# Shaping a nanobody against the ATP-cone domain of NrdR

The target is the ATP-cone domain of the transcriptional repressor NrdR from Salmonella paratyphi B: PRVIKSNDVREPFNEDKLRSGMLRALEKRPVSADDVEMALNHIKSQLRATGEREVPSKMIGNLVMEQLKKLDKVAYIRFASVYRSFEDIKD

The starting binder is a nanobody of 117 residues: QLQLVESGGGLVQAGGSMRLSCAASGFPSDALVGWHRQAPGKQRELVAKIGGGRTKYDDSVKGRFTISRDNTKNTVYLQMNSLKVEDTAVYYCAALNEEGYLLFLYWGQGTQVTVSS

The site is largely helical. It offers nonpolar target residues such as Leu18, Ile60, Val82 and Phe86, along with charged ones such as Lys5, Arg24 and Asp91. The nanobody meets them with its three binding loops, CDR1, CDR2 and CDR3. Numbering runs sequentially along each chain and follows no antibody scheme.

All structures and effects on binding described here are computed predictions, not measurements. Each mutant is compared with the parent sequence, meaning the best design up to that point.

## CDR3 beside target Phe86

Changing binder Leu96 to Asp reduces predicted binding. The leucine rests against target Phe86, whereas the mutant cannot be placed on the target with confidence. A likely cause is the cost of stripping water from a carboxylate next to an aromatic ring.

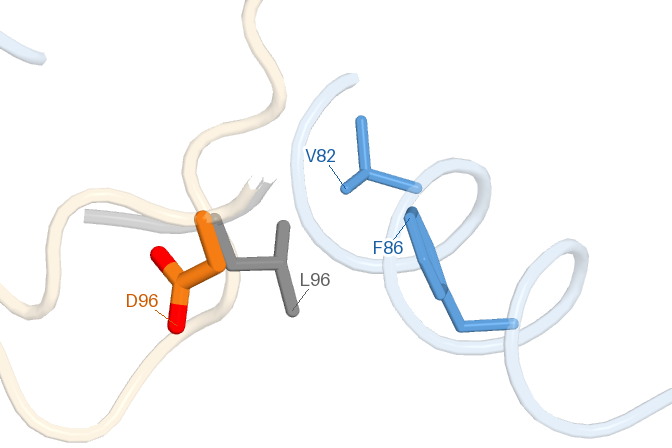
Binder Leu96 to Asp is overlaid on the parent's pose near target Val82 and Phe86, with the old side chain gray, the new one orange and target residues blue. Dashes in these pictures mark polar contacts in a single prediction; the text counts only contacts that most of the models share.

With Leu96 to Ile, predicted binding is improved. Isoleucine keeps the contact with target Phe86 and adds Val82, suggesting that its branching suits this nonpolar patch. Elsewhere, binder Lys49 and Glu98 gain hydrogen bonds. Ile96 enters the parent sequence.

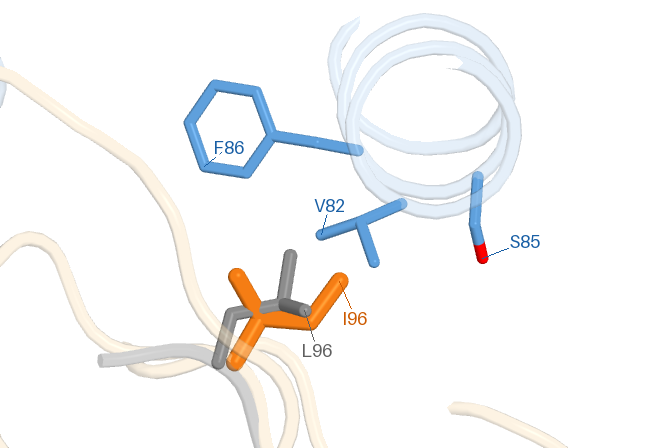
Binder Leu96 to Ile is shown with target Val82, Ser85 and Phe86.

## CDR2 and the target's C-terminal end

Predicted binding is reduced when binder Arg54 changes to Ser. Arginine lies against target Ile89 and Asp91 and hydrogen bonds to the Asp91 backbone. Serine only grazes Ile89 and is probably too short to cover this surface.

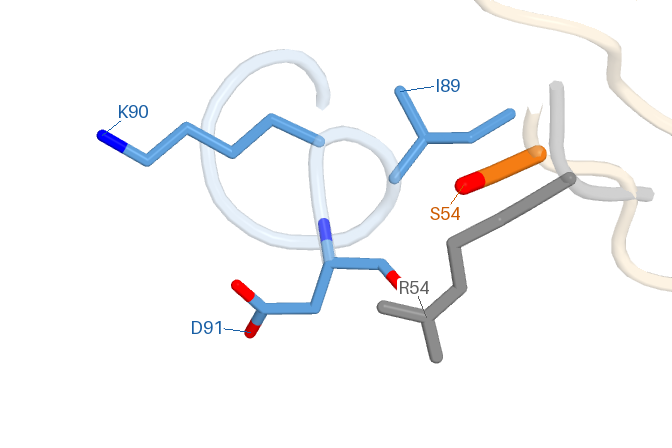
Binder Arg54 to Ser is shown with target Ile89, Lys90 and Asp91.

A double mutant of the binder, Gly51 to Arg with Leu105 to Glu, improves predicted binding. Where glycine hardly reaches target Ile89, arginine packs against Phe86 and Ile89 and donates a hydrogen bond to the Phe86 backbone. In CDR3, Glu105 makes fuller contact with target Val82 than leucine does. This comparison cannot divide the credit, and both substitutions are carried forward.

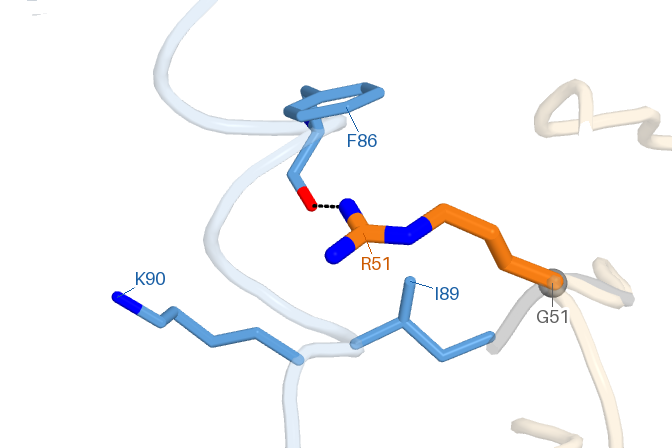
Binder Gly51 to Arg is shown with target Phe86, Ile89 and Lys90.

Taking the new binder Arg51 to Ser reduces predicted binding. Serine still touches target Ile89 but loses both the packing and the hydrogen bond at Phe86. Because binder Glu105 stays in place, the result supports a contribution from Arg51 itself.

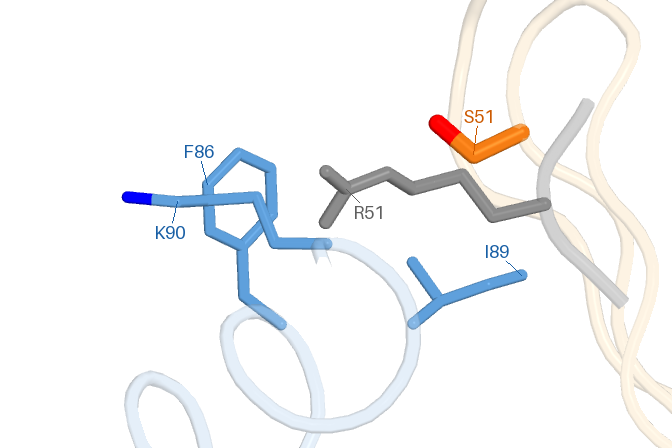
Binder Arg51 to Ser is shown with target Phe86, Ile89 and Lys90.

Binder Arg54 to Tyr leaves predicted binding unchanged. Tyrosine gives up a salt bridge to target Asp91 but still lies against Ile89 and Lys90. Read alongside the serine mutant at position 54, this suggests that reach matters more than charge here. The parent sequence keeps arginine.

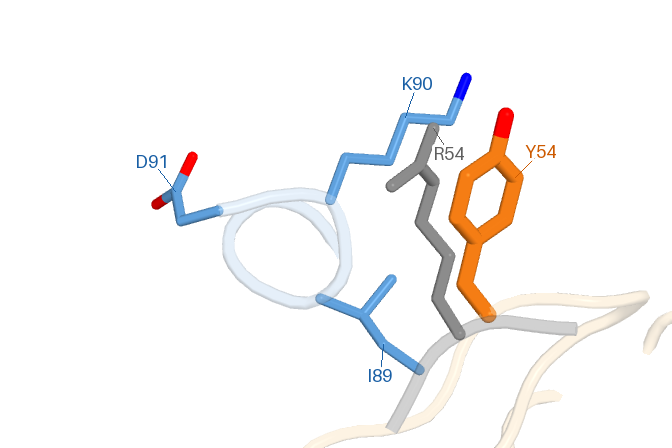
Binder Arg54 to Tyr is shown with target Ile89, Lys90 and Asp91.

## CDR3 among the target helices

For binder Leu103 to Pro, predicted binding is greatly reduced. Leucine contacts target Tyr83 and Phe86, and its backbone hydrogen bonds to Tyr83. Proline touches target Val82 and Tyr83 without that bond, the nanobody shifts, and binder Lys49 loses its polar contacts. Proline lacks an amide hydrogen and restricts the backbone, either of which could unsettle the loop.

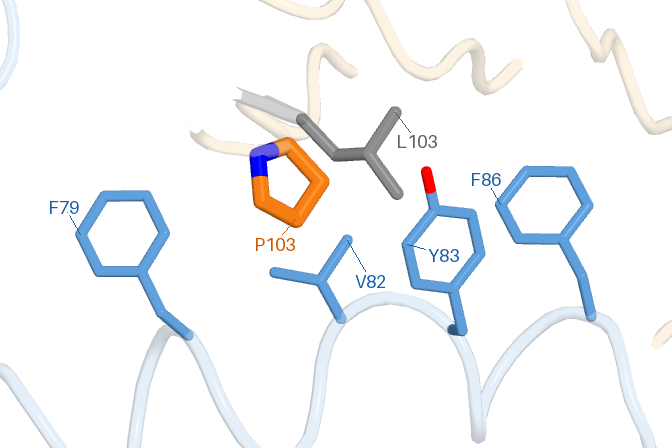
Binder Leu103 to Pro is shown with target Phe79, Val82, Tyr83 and Phe86.

The substitution of binder Tyr101 to Phe reduces predicted binding. Tyrosine sits among target Val3, Phe13, Lys17, Leu18 and Ile60, with hydrogen bonds to Glu11 and the backbones of Pro12 and Asn14. Phenylalanine keeps the nonpolar contacts and gains a backbone bond to target Tyr83, but loses the original hydrogen bonds. One inference is that a ring this large fits best when it also satisfies the nearby polar groups.

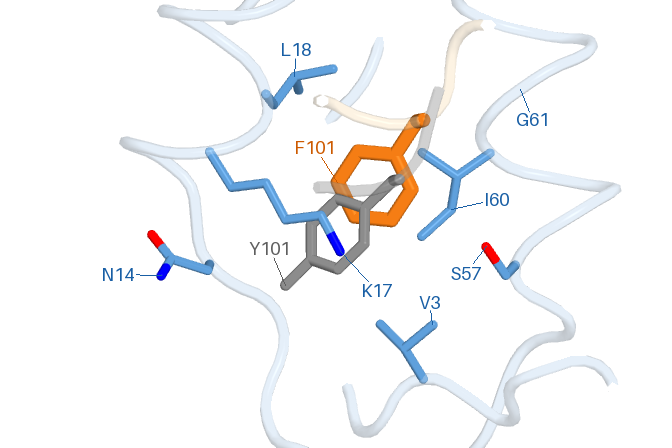
Binder Tyr101 to Phe is shown with target residues including Val3, Asn14, Lys17, Leu18 and Ile60.

Changing binder Tyr101 to Arg sharply reduces predicted binding. No reliable bound arrangement emerges, so the contacts cannot be compared. A positive charge is plausibly unwelcome in a largely nonpolar pocket bordered by target Lys17.

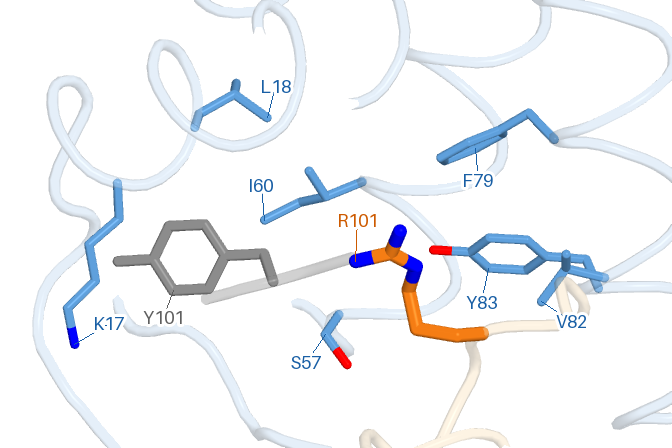
Binder Tyr101 to Arg is overlaid on the parent's pose, with target residues including Lys17, Leu18, Ile60 and Tyr83.

With binder Phe104 to Tyr, predicted binding is greatly reduced. Phenylalanine lies over target Gly21, Arg24 and Ala25, where the small glycine and alanine let a ring approach the helix closely. Tyrosine keeps target Arg24 but exchanges the other two for Phe79, and binder Glu98 loses its hydrogen bonds to target Ser6. The added hydroxyl may be hard to accommodate against this surface.

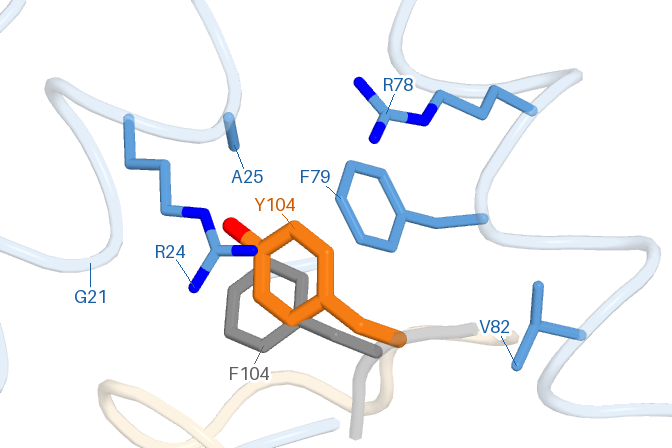
Binder Phe104 to Tyr is shown with target residues including Gly21, Arg24, Ala25 and Phe79.

## The CDR1 and CDR2 side of the interface

Changing binder Gly52 to Arg improves predicted binding. Glycine has no lasting contact with the target, while arginine forms a salt bridge with target Asp8 and a hydrogen bond to the Ser6 backbone. Its length and charge appear to bring this polar stretch within reach. Arg52 joins the parent sequence.

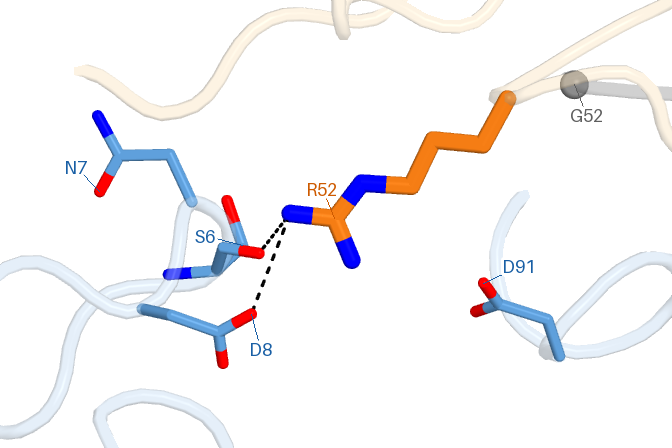
Binder Gly52 to Arg is shown with target Ser6, Asn7, Asp8 and Asp91.

Predicted binding is unchanged by binder Pro28 to Ser. Neither residue at this CDR1 position engages the target consistently, which probably explains the indifference. Proline stays.

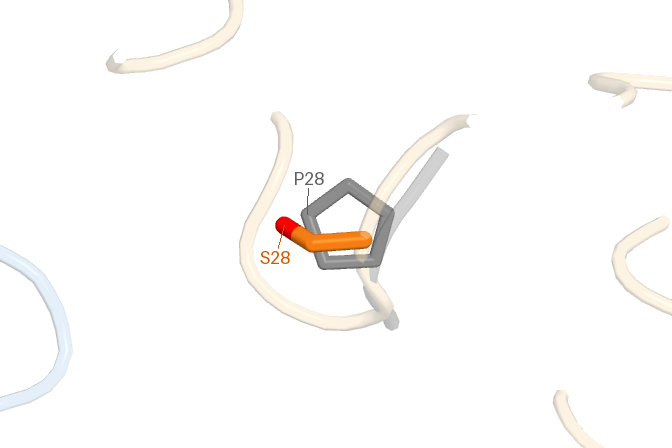
Binder Pro28 to Ser is shown with no target residue near enough to draw.

Binder Lys49 to Trp reduces predicted binding. Lysine hydrogen bonds to the side chain and backbone of target Ser85, pairs with Asp88 and touches Ile89. Tryptophan preserves only the Ile89 contact, so its bulk apparently cannot replace a well-placed amino group.

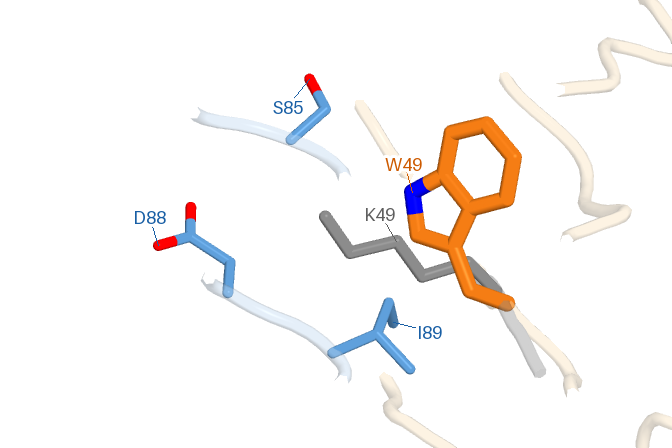
Binder Lys49 to Trp is shown with target Ser85, Asp88 and Ile89.

## CDR3 and the target's N-terminal region

When binder Phe104 changes to Asp, predicted binding is reduced. Aspartate forms salt bridges with target Arg24 and Arg78 and touches Phe79, but leaves Gly21 and Ala25. Binder Glu99 also loses its own bridge to target Arg24. The new charge pairs seem to repay only part of what is lost.

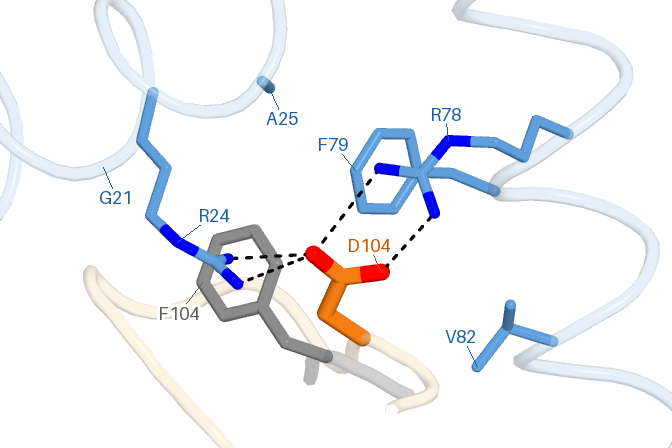
Binder Phe104 to Asp is shown with target residues including Gly21, Arg24, Ala25 and Arg78.

Combining binder Tyr101 to Arg with Phe104 to Tyr greatly reduces predicted binding. Both parent rings have defined contacts, whereas the mutant has no trustworthy placement. This agrees with the effect of each substitution alone.

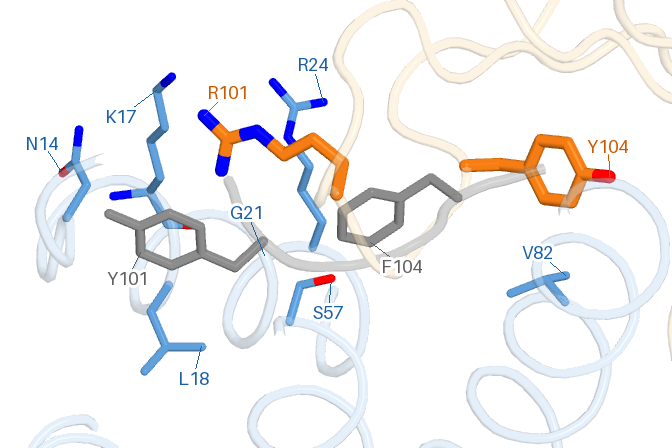
Binder Tyr101 to Arg and Phe104 to Tyr are shown with target residues including Lys17, Leu18, Gly21 and Arg24.

With binder Tyr101 to Val, predicted binding is unchanged. Valine retains target Val3, Leu18 and Ile60 with none of tyrosine's hydrogen bonds, while the backbone of binder Gly100 gains a bond to target Lys5. Tyrosine's bonds therefore seem dispensable when the side chain is compact and nonpolar, although the contacts do not fully explain why valine fares better than phenylalanine. The parent sequence keeps Tyr101.

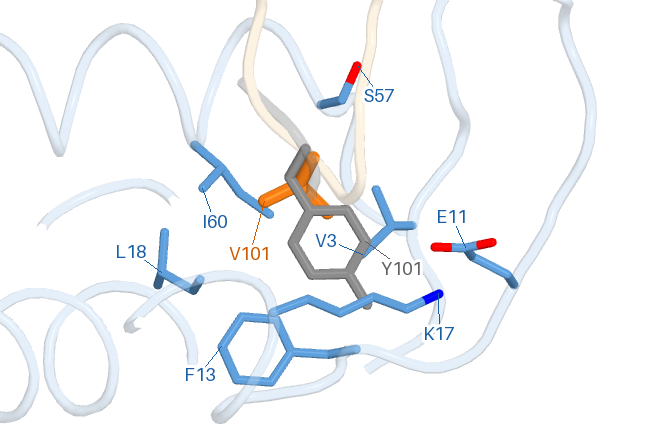
Binder Tyr101 to Val is shown with target residues including Val3, Glu11, Leu18 and Ile60.

Pairing binder Glu98 to Ser with Phe104 to Tyr strongly reduces predicted binding. Glutamate lies against target Lys5 and hydrogen bonds to Ser6 and Ser57, while serine holds no stable contact. Tyrosine bonds to the backbone of target Gly21 but again loses Ala25. Since Phe104 to Tyr is very costly alone, the share due to Ser98 is unknown.

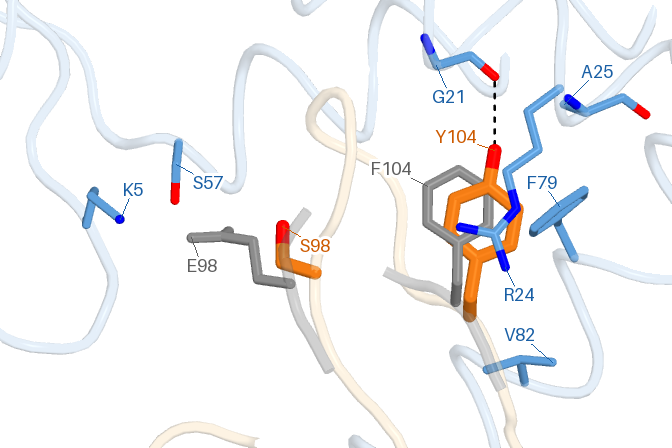
Binder Glu98 to Ser and Phe104 to Tyr are shown with target residues including Lys5, Gly21, Arg24 and Ser57.

Binder Gly100 to Tyr leaves predicted binding unchanged. Glycine just brushes target Lys17, and tyrosine spreads over Lys17, Ser20 and Gly21. The contacts do not reveal why this extra packing brings no gain, and glycine is retained.

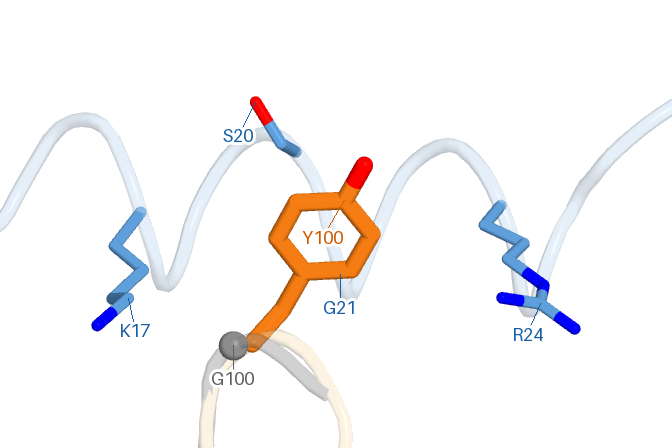
Binder Gly100 to Tyr is shown with target Lys17, Ser20, Gly21 and Arg24.

When binder Arg51 to Ser is repeated with Arg52 present, predicted binding is greatly reduced. In this parent sequence, Arg51 bonds to the backbone of target Ser6 and rests on Phe86 and Ile89. Serine keeps only Ile89, and binder Arg52 loses its salt bridge to target Asp8. The larger penalty suggests that Arg51 now also helps position its neighbor.

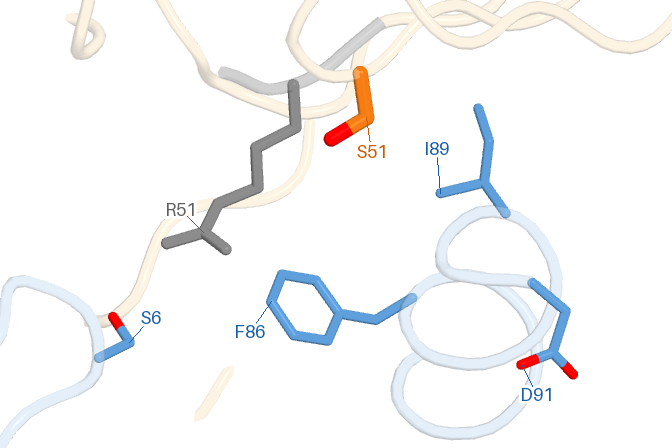
Binder Arg51 to Ser is shown with target Ser6, Phe86, Ile89 and Asp91.

## The interface as a whole

The best design carries Gly51 to Arg, Gly52 to Arg, Leu96 to Ile and Leu105 to Glu. Its predicted binding is greatly improved over the starting nanobody, and its interface is modelled with confidence.

Its sequence is: QLQLVESGGGLVQAGGSMRLSCAASGFPSDALVGWHRQAPGKQRELVAKIRRGRTKYDDSVKGRFTISRDNTKNTVYLQMNSLKVEDTAVYYCAAINEEGYLLFEYWGQGTQVTVSS

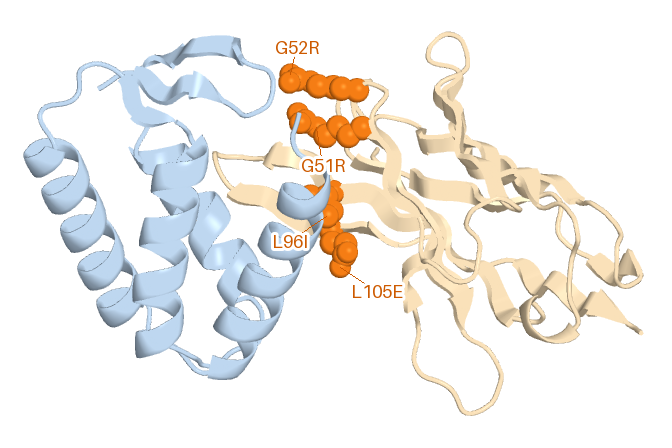
The final complex is shown with the target pale blue, the binder pale orange and the side chains that differ from the start as orange spheres.

The predictions favor a CDR3 that fits closely against the target helices, with isoleucine at binder position 96, leucine with its backbone hydrogen bond at 103, and phenylalanine at 104. Position 101 accepts either a hydrogen-bonding tyrosine or a compact valine. The separate contributions of binder Glu98 and Glu105 remain unresolved.

In CDR2, they favor long, positive side chains: Lys49 for target Ser85 and Asp88, Arg51 for target Ser6, Phe86 and Ile89, and Arg52 for target Asp8. Binder position 54 appears to need reach, which arginine or tyrosine supplies.

The binder residues they disfavor are tryptophan at 49, serine at 51 or 54, aspartate at 96, arginine or phenylalanine at 101, proline at 103, and tyrosine or aspartate at 104.